Designing a nanobody against an HPr family phosphocarrier protein

The starting design is a 126-residue nanobody that lays its CDR3 loop along a strand of the target, an HPr family phosphocarrier protein from Ligaoa zhengdingensis, with CDR2 alongside. Every structure here is a prediction, and each effect on binding is computed from the modelled interface, not measured.

Target: MKQKSIVLEAPCDIYNSRARDLHYAIQESGGEVFIEKLSSHKSCRGTHLLPILSLGIEKGDQIRLSTSDGHTDLPDLVRVLYQ

Starting nanobody: QVQLVESGGGLVQAGDSLRLSCAASGRTISDYAMAWFRQAPGKEREFVAAIGGNGRFKYYADSVRGRFTISKDNAKNTVNLRMNSLKSEDTAIYYCAAVVSPPGIINLDDEDYKYWGQGTQVTVSS

Numbering runs sequentially along each chain. In CDR3, Gly104, Ile106 and Leu108 form backbone hydrogen bonds with the target's Glu9, Val7 and Ser5, while Glu111 and Asp112 make salt bridges to its Lys2 and Lys4. In CDR2, Phe57 and Tyr59 rest against target Val7, and Tyr59 hydrogen-bonds to target Arg64. Each variant mutates the nanobody and is compared with its parent, the best design so far.

Q: What happens with asparagine in place of Tyr59 and lysine in place of Gly104?

A: Predicted affinity is far lower. Lys104 adds a salt bridge to target Glu9, but the shorter Asn59 loses the hydrogen bond to target Arg64, and Ile106 loses its side-chain contact with target Val7. The starting design remains the parent.

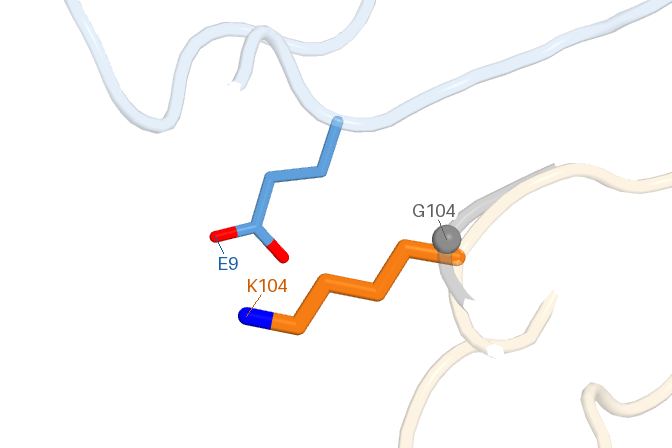
Lysine in place of Gly104 near target Glu9, with the old side chain gray, the new one orange and target residues blue. Throughout, dashed lines are the polar contacts of just the one model drawn; the description keeps to bonds found in a majority of the models.

Q: What about phenylalanine in place of Asn107 and glutamine in place of Leu108?

A: The model makes this variant much less likely to bind. Phe107 reaches the target's Ile6 and Pro75, and Gln108 bonds to its Arg64. However, position 108 loses its backbone bond to target Ser5, which may loosen the strand pairing.

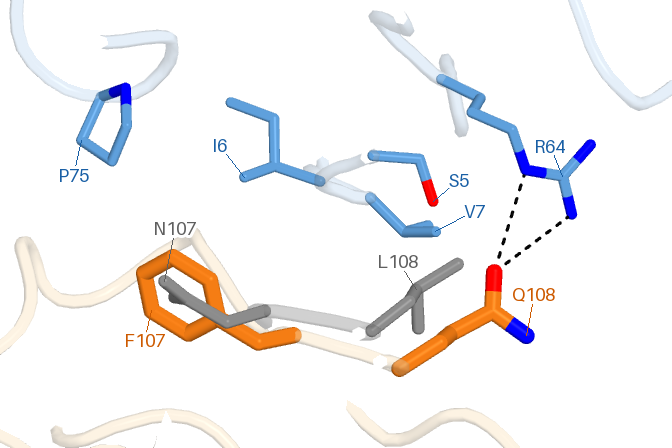
Glutamine in place of Leu108 and phenylalanine in place of Asn107, with target Ser5, Ile6, Val7, Arg64 and Pro75.

Q: How does serine in place of Ile105 fare, with asparagine in place of Asp109?

A: Predicted affinity is higher, and this becomes the parent. Ser105 still touches target Ile6, while Asn109, whose amide can donate hydrogen bonds, engages the target backbone at Gln3 and Ser5. The binder's Pro102 and Pro103 also gain contact with the target helix carrying Val78, Arg79 and Tyr82.

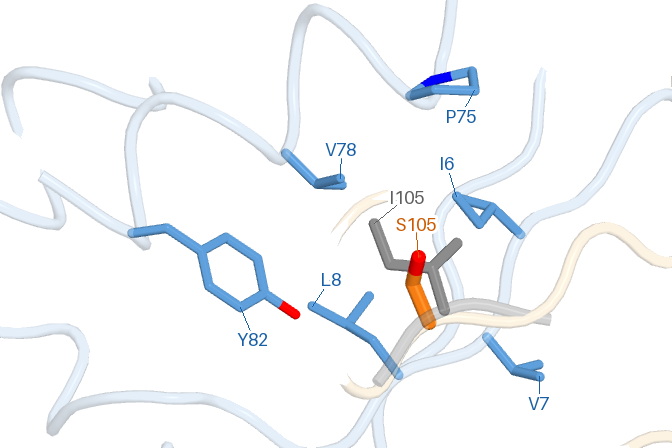
Serine in place of Ile105, with target Ile6, Val7, Leu8, Pro75, Val78 and Tyr82.

Q: What comes of tryptophan in place of Ser101 and leucine in place of Ile106?

A: Binding is much less likely, by the model. Trp101 reaches target Pro75, but Leu106 loses side-chain contact with target Val7. Further along, Asn109 releases target Gln3 and Asp112 loses its salt bridge, suggesting that the loop has shifted.

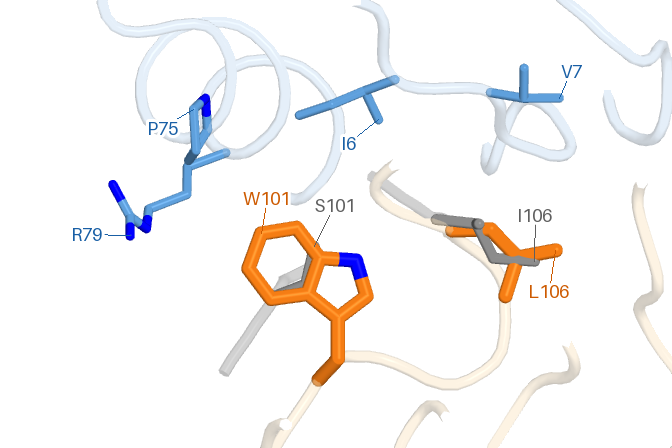
Leucine in place of Ile106 and tryptophan in place of Ser101, with target Ile6, Val7, Pro75 and Arg79.

Q: And leucine in place of Val100, with methionine in place of Gly104?

A: Predicted affinity drops sharply. Val100 only grazes target Arg79, and Leu100 finds no lasting partner. Met104 keeps the backbone bond to target Glu9 and leans against that residue, so the contacts leave this large drop unexplained.

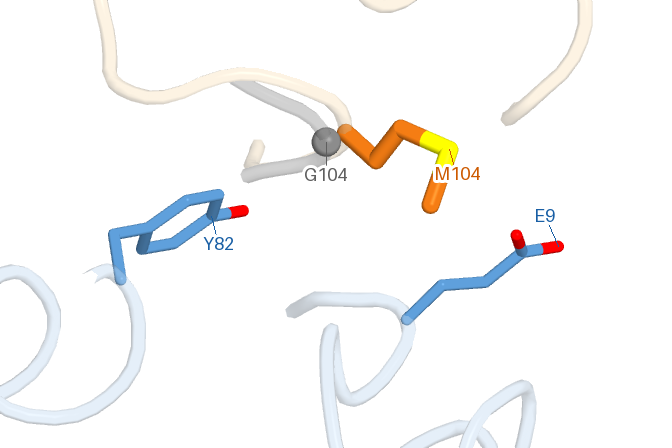
Methionine in place of Gly104, with target Glu9 and Tyr82.

Q: What do threonine in place of Asn109 and methionine in place of Glu111 do?

A: They leave the design far less likely to bind, by the model. Thr109 keeps the bonds to the target backbone, and Met111 settles against target Lys4. Removing a negative charge near the target's lysines could matter, but the contacts show no clear cause.

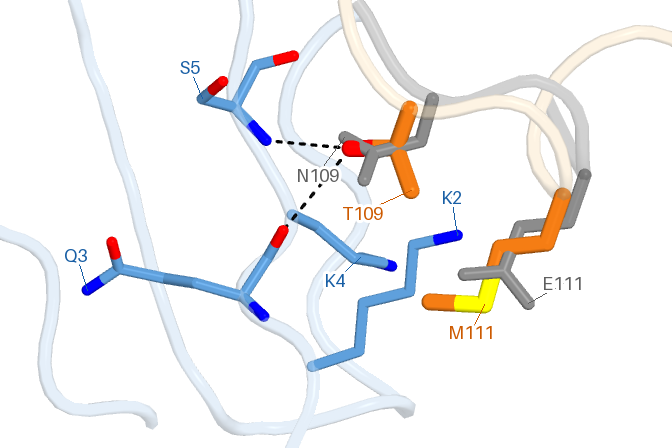
Threonine in place of Asn109 and methionine in place of Glu111, with target Lys2, Gln3, Lys4 and Ser5.

Q: What about glutamate in place of Asp110 and phenylalanine in place of Asp112?

A: Predicted affinity is lower. Neither acid at 110 holds on to the target. Phe112 trades the salt bridge with target Lys4 for nonpolar contact with that same residue, perhaps too little compensation here.

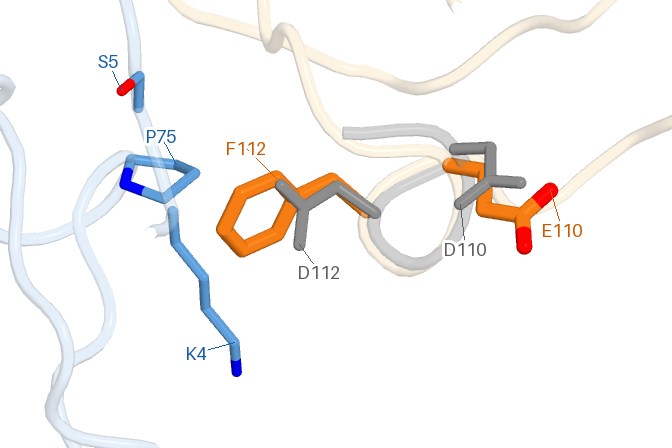
Phenylalanine in place of Asp112 and glutamate in place of Asp110, with target Lys4, Ser5 and Pro75.

Q: How does the design take phenylalanine in place of Tyr59 and tyrosine in place of Ile106?

A: It is much less likely to bind, by the model, which cannot place it on the target with confidence. Phe59 lacks the hydroxyl for bonding to target Arg64, and a ring at 106 might crowd target Val7, but both explanations are conjecture.

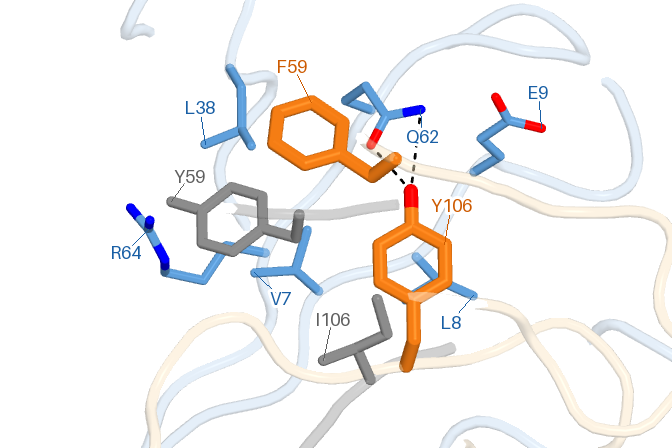
Tyrosine in place of Ile106 and phenylalanine in place of Tyr59, with target Val7, Leu8, Glu9, Leu38, Gln62 and Arg64.

Q: What follows from tyrosine in place of Pro102 and valine in place of Ile106?

A: Predicted affinity rises, making this the new parent. Tyr102 gives up target Pro75 but lies against the helix at Val78, Arg79 and Tyr82, a surface that plausibly suits a broad ring. Val106 loses side-chain contact with target Val7 yet keeps the backbone bond, and its branched shape favors strands.

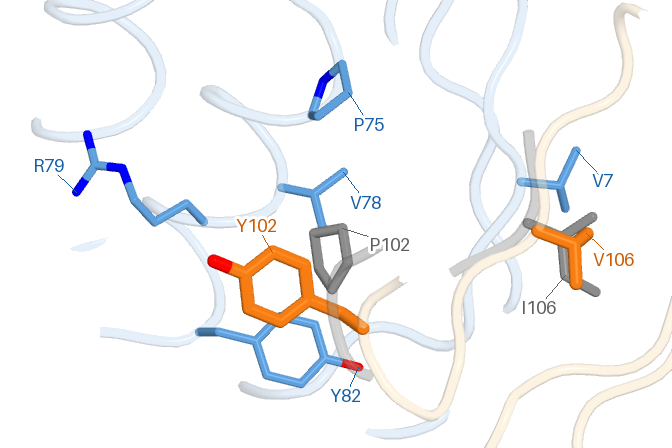
Tyrosine in place of Pro102 and valine in place of Ile106, with target Val7, Pro75, Val78, Arg79 and Tyr82.

Q: What happens with glycine in place of both Tyr102 and Asp112, serine in place of Pro103 and leucine in place of Asn107?

A: This variant is less likely to bind, by the model. The glycines abandon the target's helix and Lys4, and Gly104 loses its bonds to target Glu9 and Tyr82. Ser103 gains a bond to target Tyr82 and Leu107 reaches target Pro75, apparently without making up the difference.

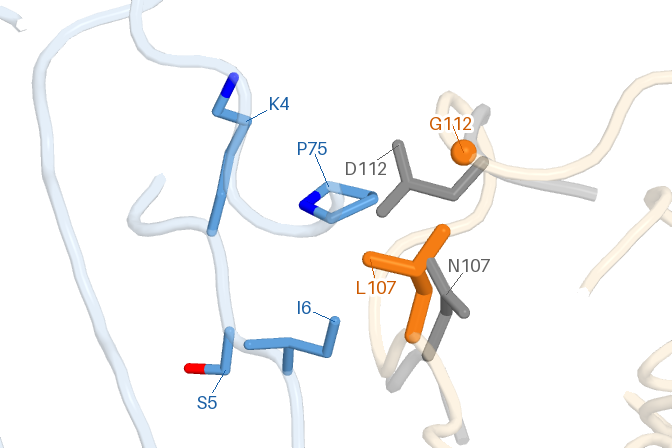
Leucine in place of Asn107 and glycine in place of Asp112, with target Lys4, Ser5, Ile6 and Pro75.

Q: And serine in place of Gly104, with phenylalanine in place of Asp112?

A: Predicted affinity is essentially unchanged, so the parent stays. Ser104 adds a hydrogen bond to target Glu9 but drops the one to target Tyr82. Phe112 again forfeits the salt bridge, though now it spreads across the target's Lys4, Ile6 and Pro75. Gains and losses may cancel.

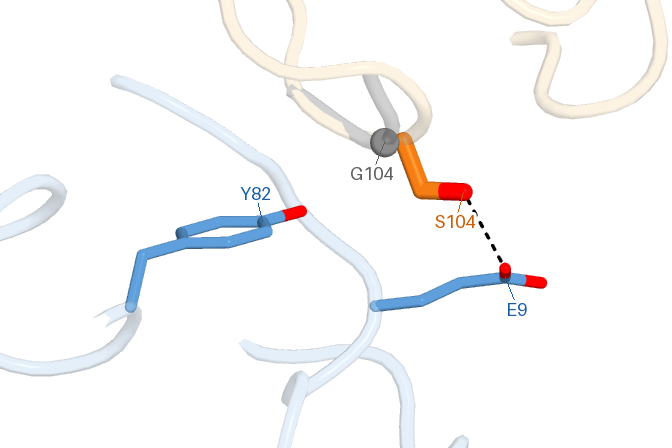
Serine in place of Gly104, with target Glu9 and Tyr82.

Q: What about leucine in place of Phe57, valine in place of Ser105, tyrosine in place of Asn107 and phenylalanine in place of Asp112?

A: The combination is more likely to bind, by the model, and becomes the parent. Leu57 and Tyr107 keep their predecessors' partners. Val105 nestles against the target's Leu8 and Tyr82, where serine made only glancing contacts, and Phe112 covers its Lys4, Ile6 and Pro75. The binder's Asn54 and Arg56 now engage target Glu9, although Pro103 and Gly104 let go of target Tyr82. Fuller nonpolar coverage may help, but no single mutation can be credited.

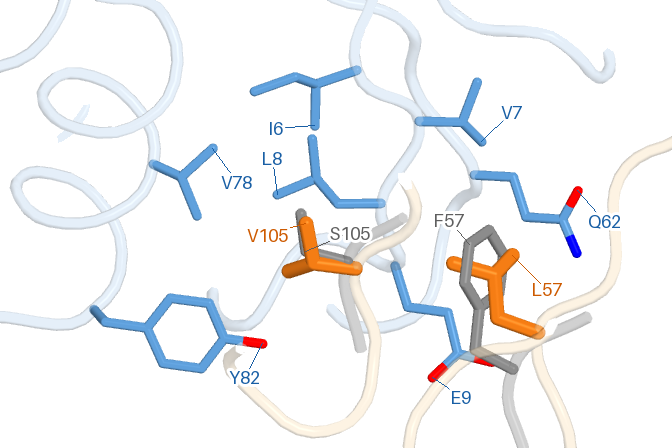
Leucine in place of Phe57 and valine in place of Ser105, with target Ile6, Val7, Leu8, Glu9, Gln62, Val78 and Tyr82.

Q: What do phenylalanine in place of Arg56 and tyrosine in place of Gly104 bring?

A: Predicted affinity falls. Tyr104 leans on target Glu9, but the Arg56 salt bridge is gone, and Asn54 and Leu57 lose that glutamate too. An aromatic ring is probably a poor substitute for polar partners around an acid.

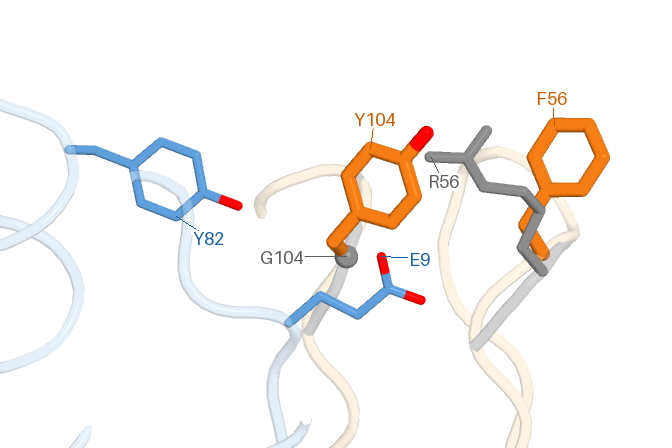
Tyrosine in place of Gly104 and phenylalanine in place of Arg56, with target Glu9 and Tyr82.

Q: What happens with glycine in place of Tyr102, aspartate in place of Asn109, glutamate in place of Asp110 and tyrosine in place of Phe112?

A: The model rates binding as less likely. Gly102 leaves the target helix, and Asp109 bonds to target Ser5 but not Gln3. Tyr112 keeps phenylalanine's contacts and Glu110 stays clear of the target, so the first two mutations seem the likelier causes.

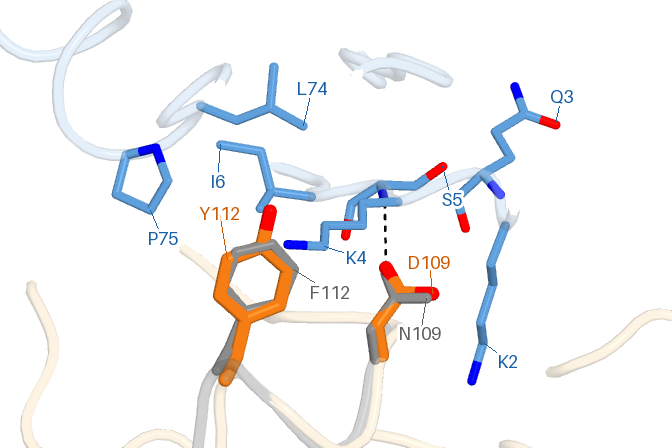
Tyrosine in place of Phe112 and aspartate in place of Asn109, with target Lys2, Gln3, Lys4, Ser5, Ile6, Leu74 and Pro75.

Q: How about arginine in place of both Tyr59 and Tyr107, threonine in place of Val105 and isoleucine in place of Val106?

A: Predicted affinity is much lower. The CDR3 positions keep their contacts, and Arg107 adds target Pro75. Arg59, however, loses the target's Val7 and Leu38 and brings a positive charge close to its Arg64, which probably repels it.

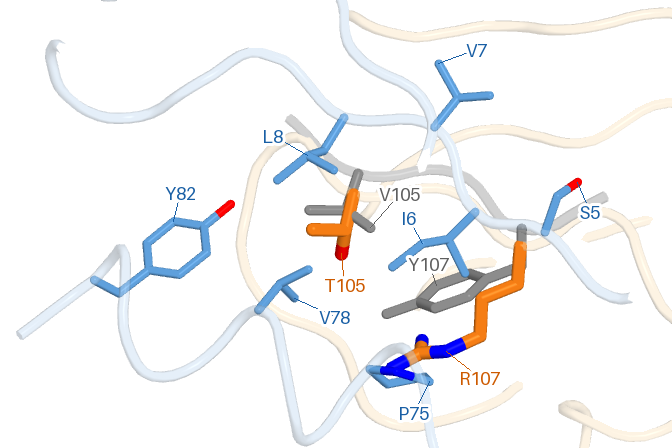
Threonine in place of Val105 and arginine in place of Tyr107, with target Ser5, Ile6, Val7, Leu8, Pro75, Val78 and Tyr82.

Q: What comes of tryptophan in place of Tyr59, isoleucine in place of Leu108, histidine in place of Asn109 and arginine in place of Glu111?

A: The variant is less likely to bind, by the model. Trp59 keeps its nonpolar contacts but not the bond to target Arg64, and Ile108 retains the backbone bond to target Ser5. His109 loses the bonds to the target backbone, and Arg111 loses glutamate's salt bridge to target Lys4. These polar losses plausibly add up.

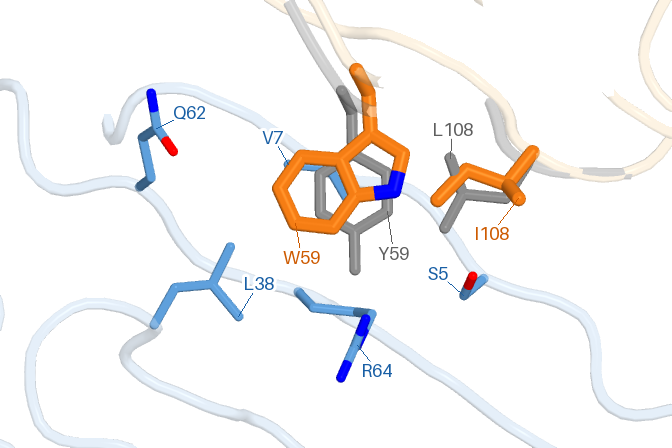
Tryptophan in place of Tyr59 and isoleucine in place of Leu108, with target Ser5, Val7, Leu38, Gln62 and Arg64.

The best design overall carries Leu57, Tyr102, Val105, Val106, Tyr107, Asn109 and Phe112. Its interface is modelled with confidence, and its predicted affinity is far higher than the starting design's.

Final nanobody: QVQLVESGGGLVQAGDSLRLSCAASGRTISDYAMAWFRQAPGKEREFVAAIGGNGRLKYYADSVRGRFTISKDNAKNTVNLRMNSLKSEDTAIYYCAAVVSYPGVVYLNDEFYKYWGQGTQVTVSS

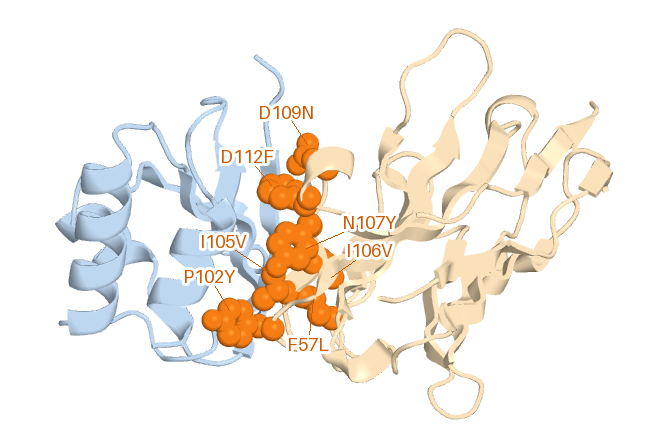
The final complex, with the target pale blue, the binder pale orange and side chains that differ from the start as orange spheres.

What does this target want? Mutations always came in groups, so lessons about single positions are inferences. The predictions favor a CDR3 that pairs with the target strand through the backbones of Gly104, Val106 and Leu108, with Asn109 extending the hydrogen bonding to target Gln3. Around that core they favor nonpolar coverage: Tyr102 against the target helix, Val105 on its Leu8 and Tyr82, Leu57 on its Val7, and rings at 107 and 112 on its Ile6. The target's charged residues suit complementary partners: binder Tyr59 for Arg64, Asn54 and Arg56 for Glu9, and Glu111 for Lys4.

The predictions argue against replacing Tyr59, especially with a positive charge, and against a large side chain at 104, leucine or tyrosine at 106, glycine at 102, or losing the acid at 111. Extra contacts alone are a poor guide, since many variants gain some and still have lower predicted affinity.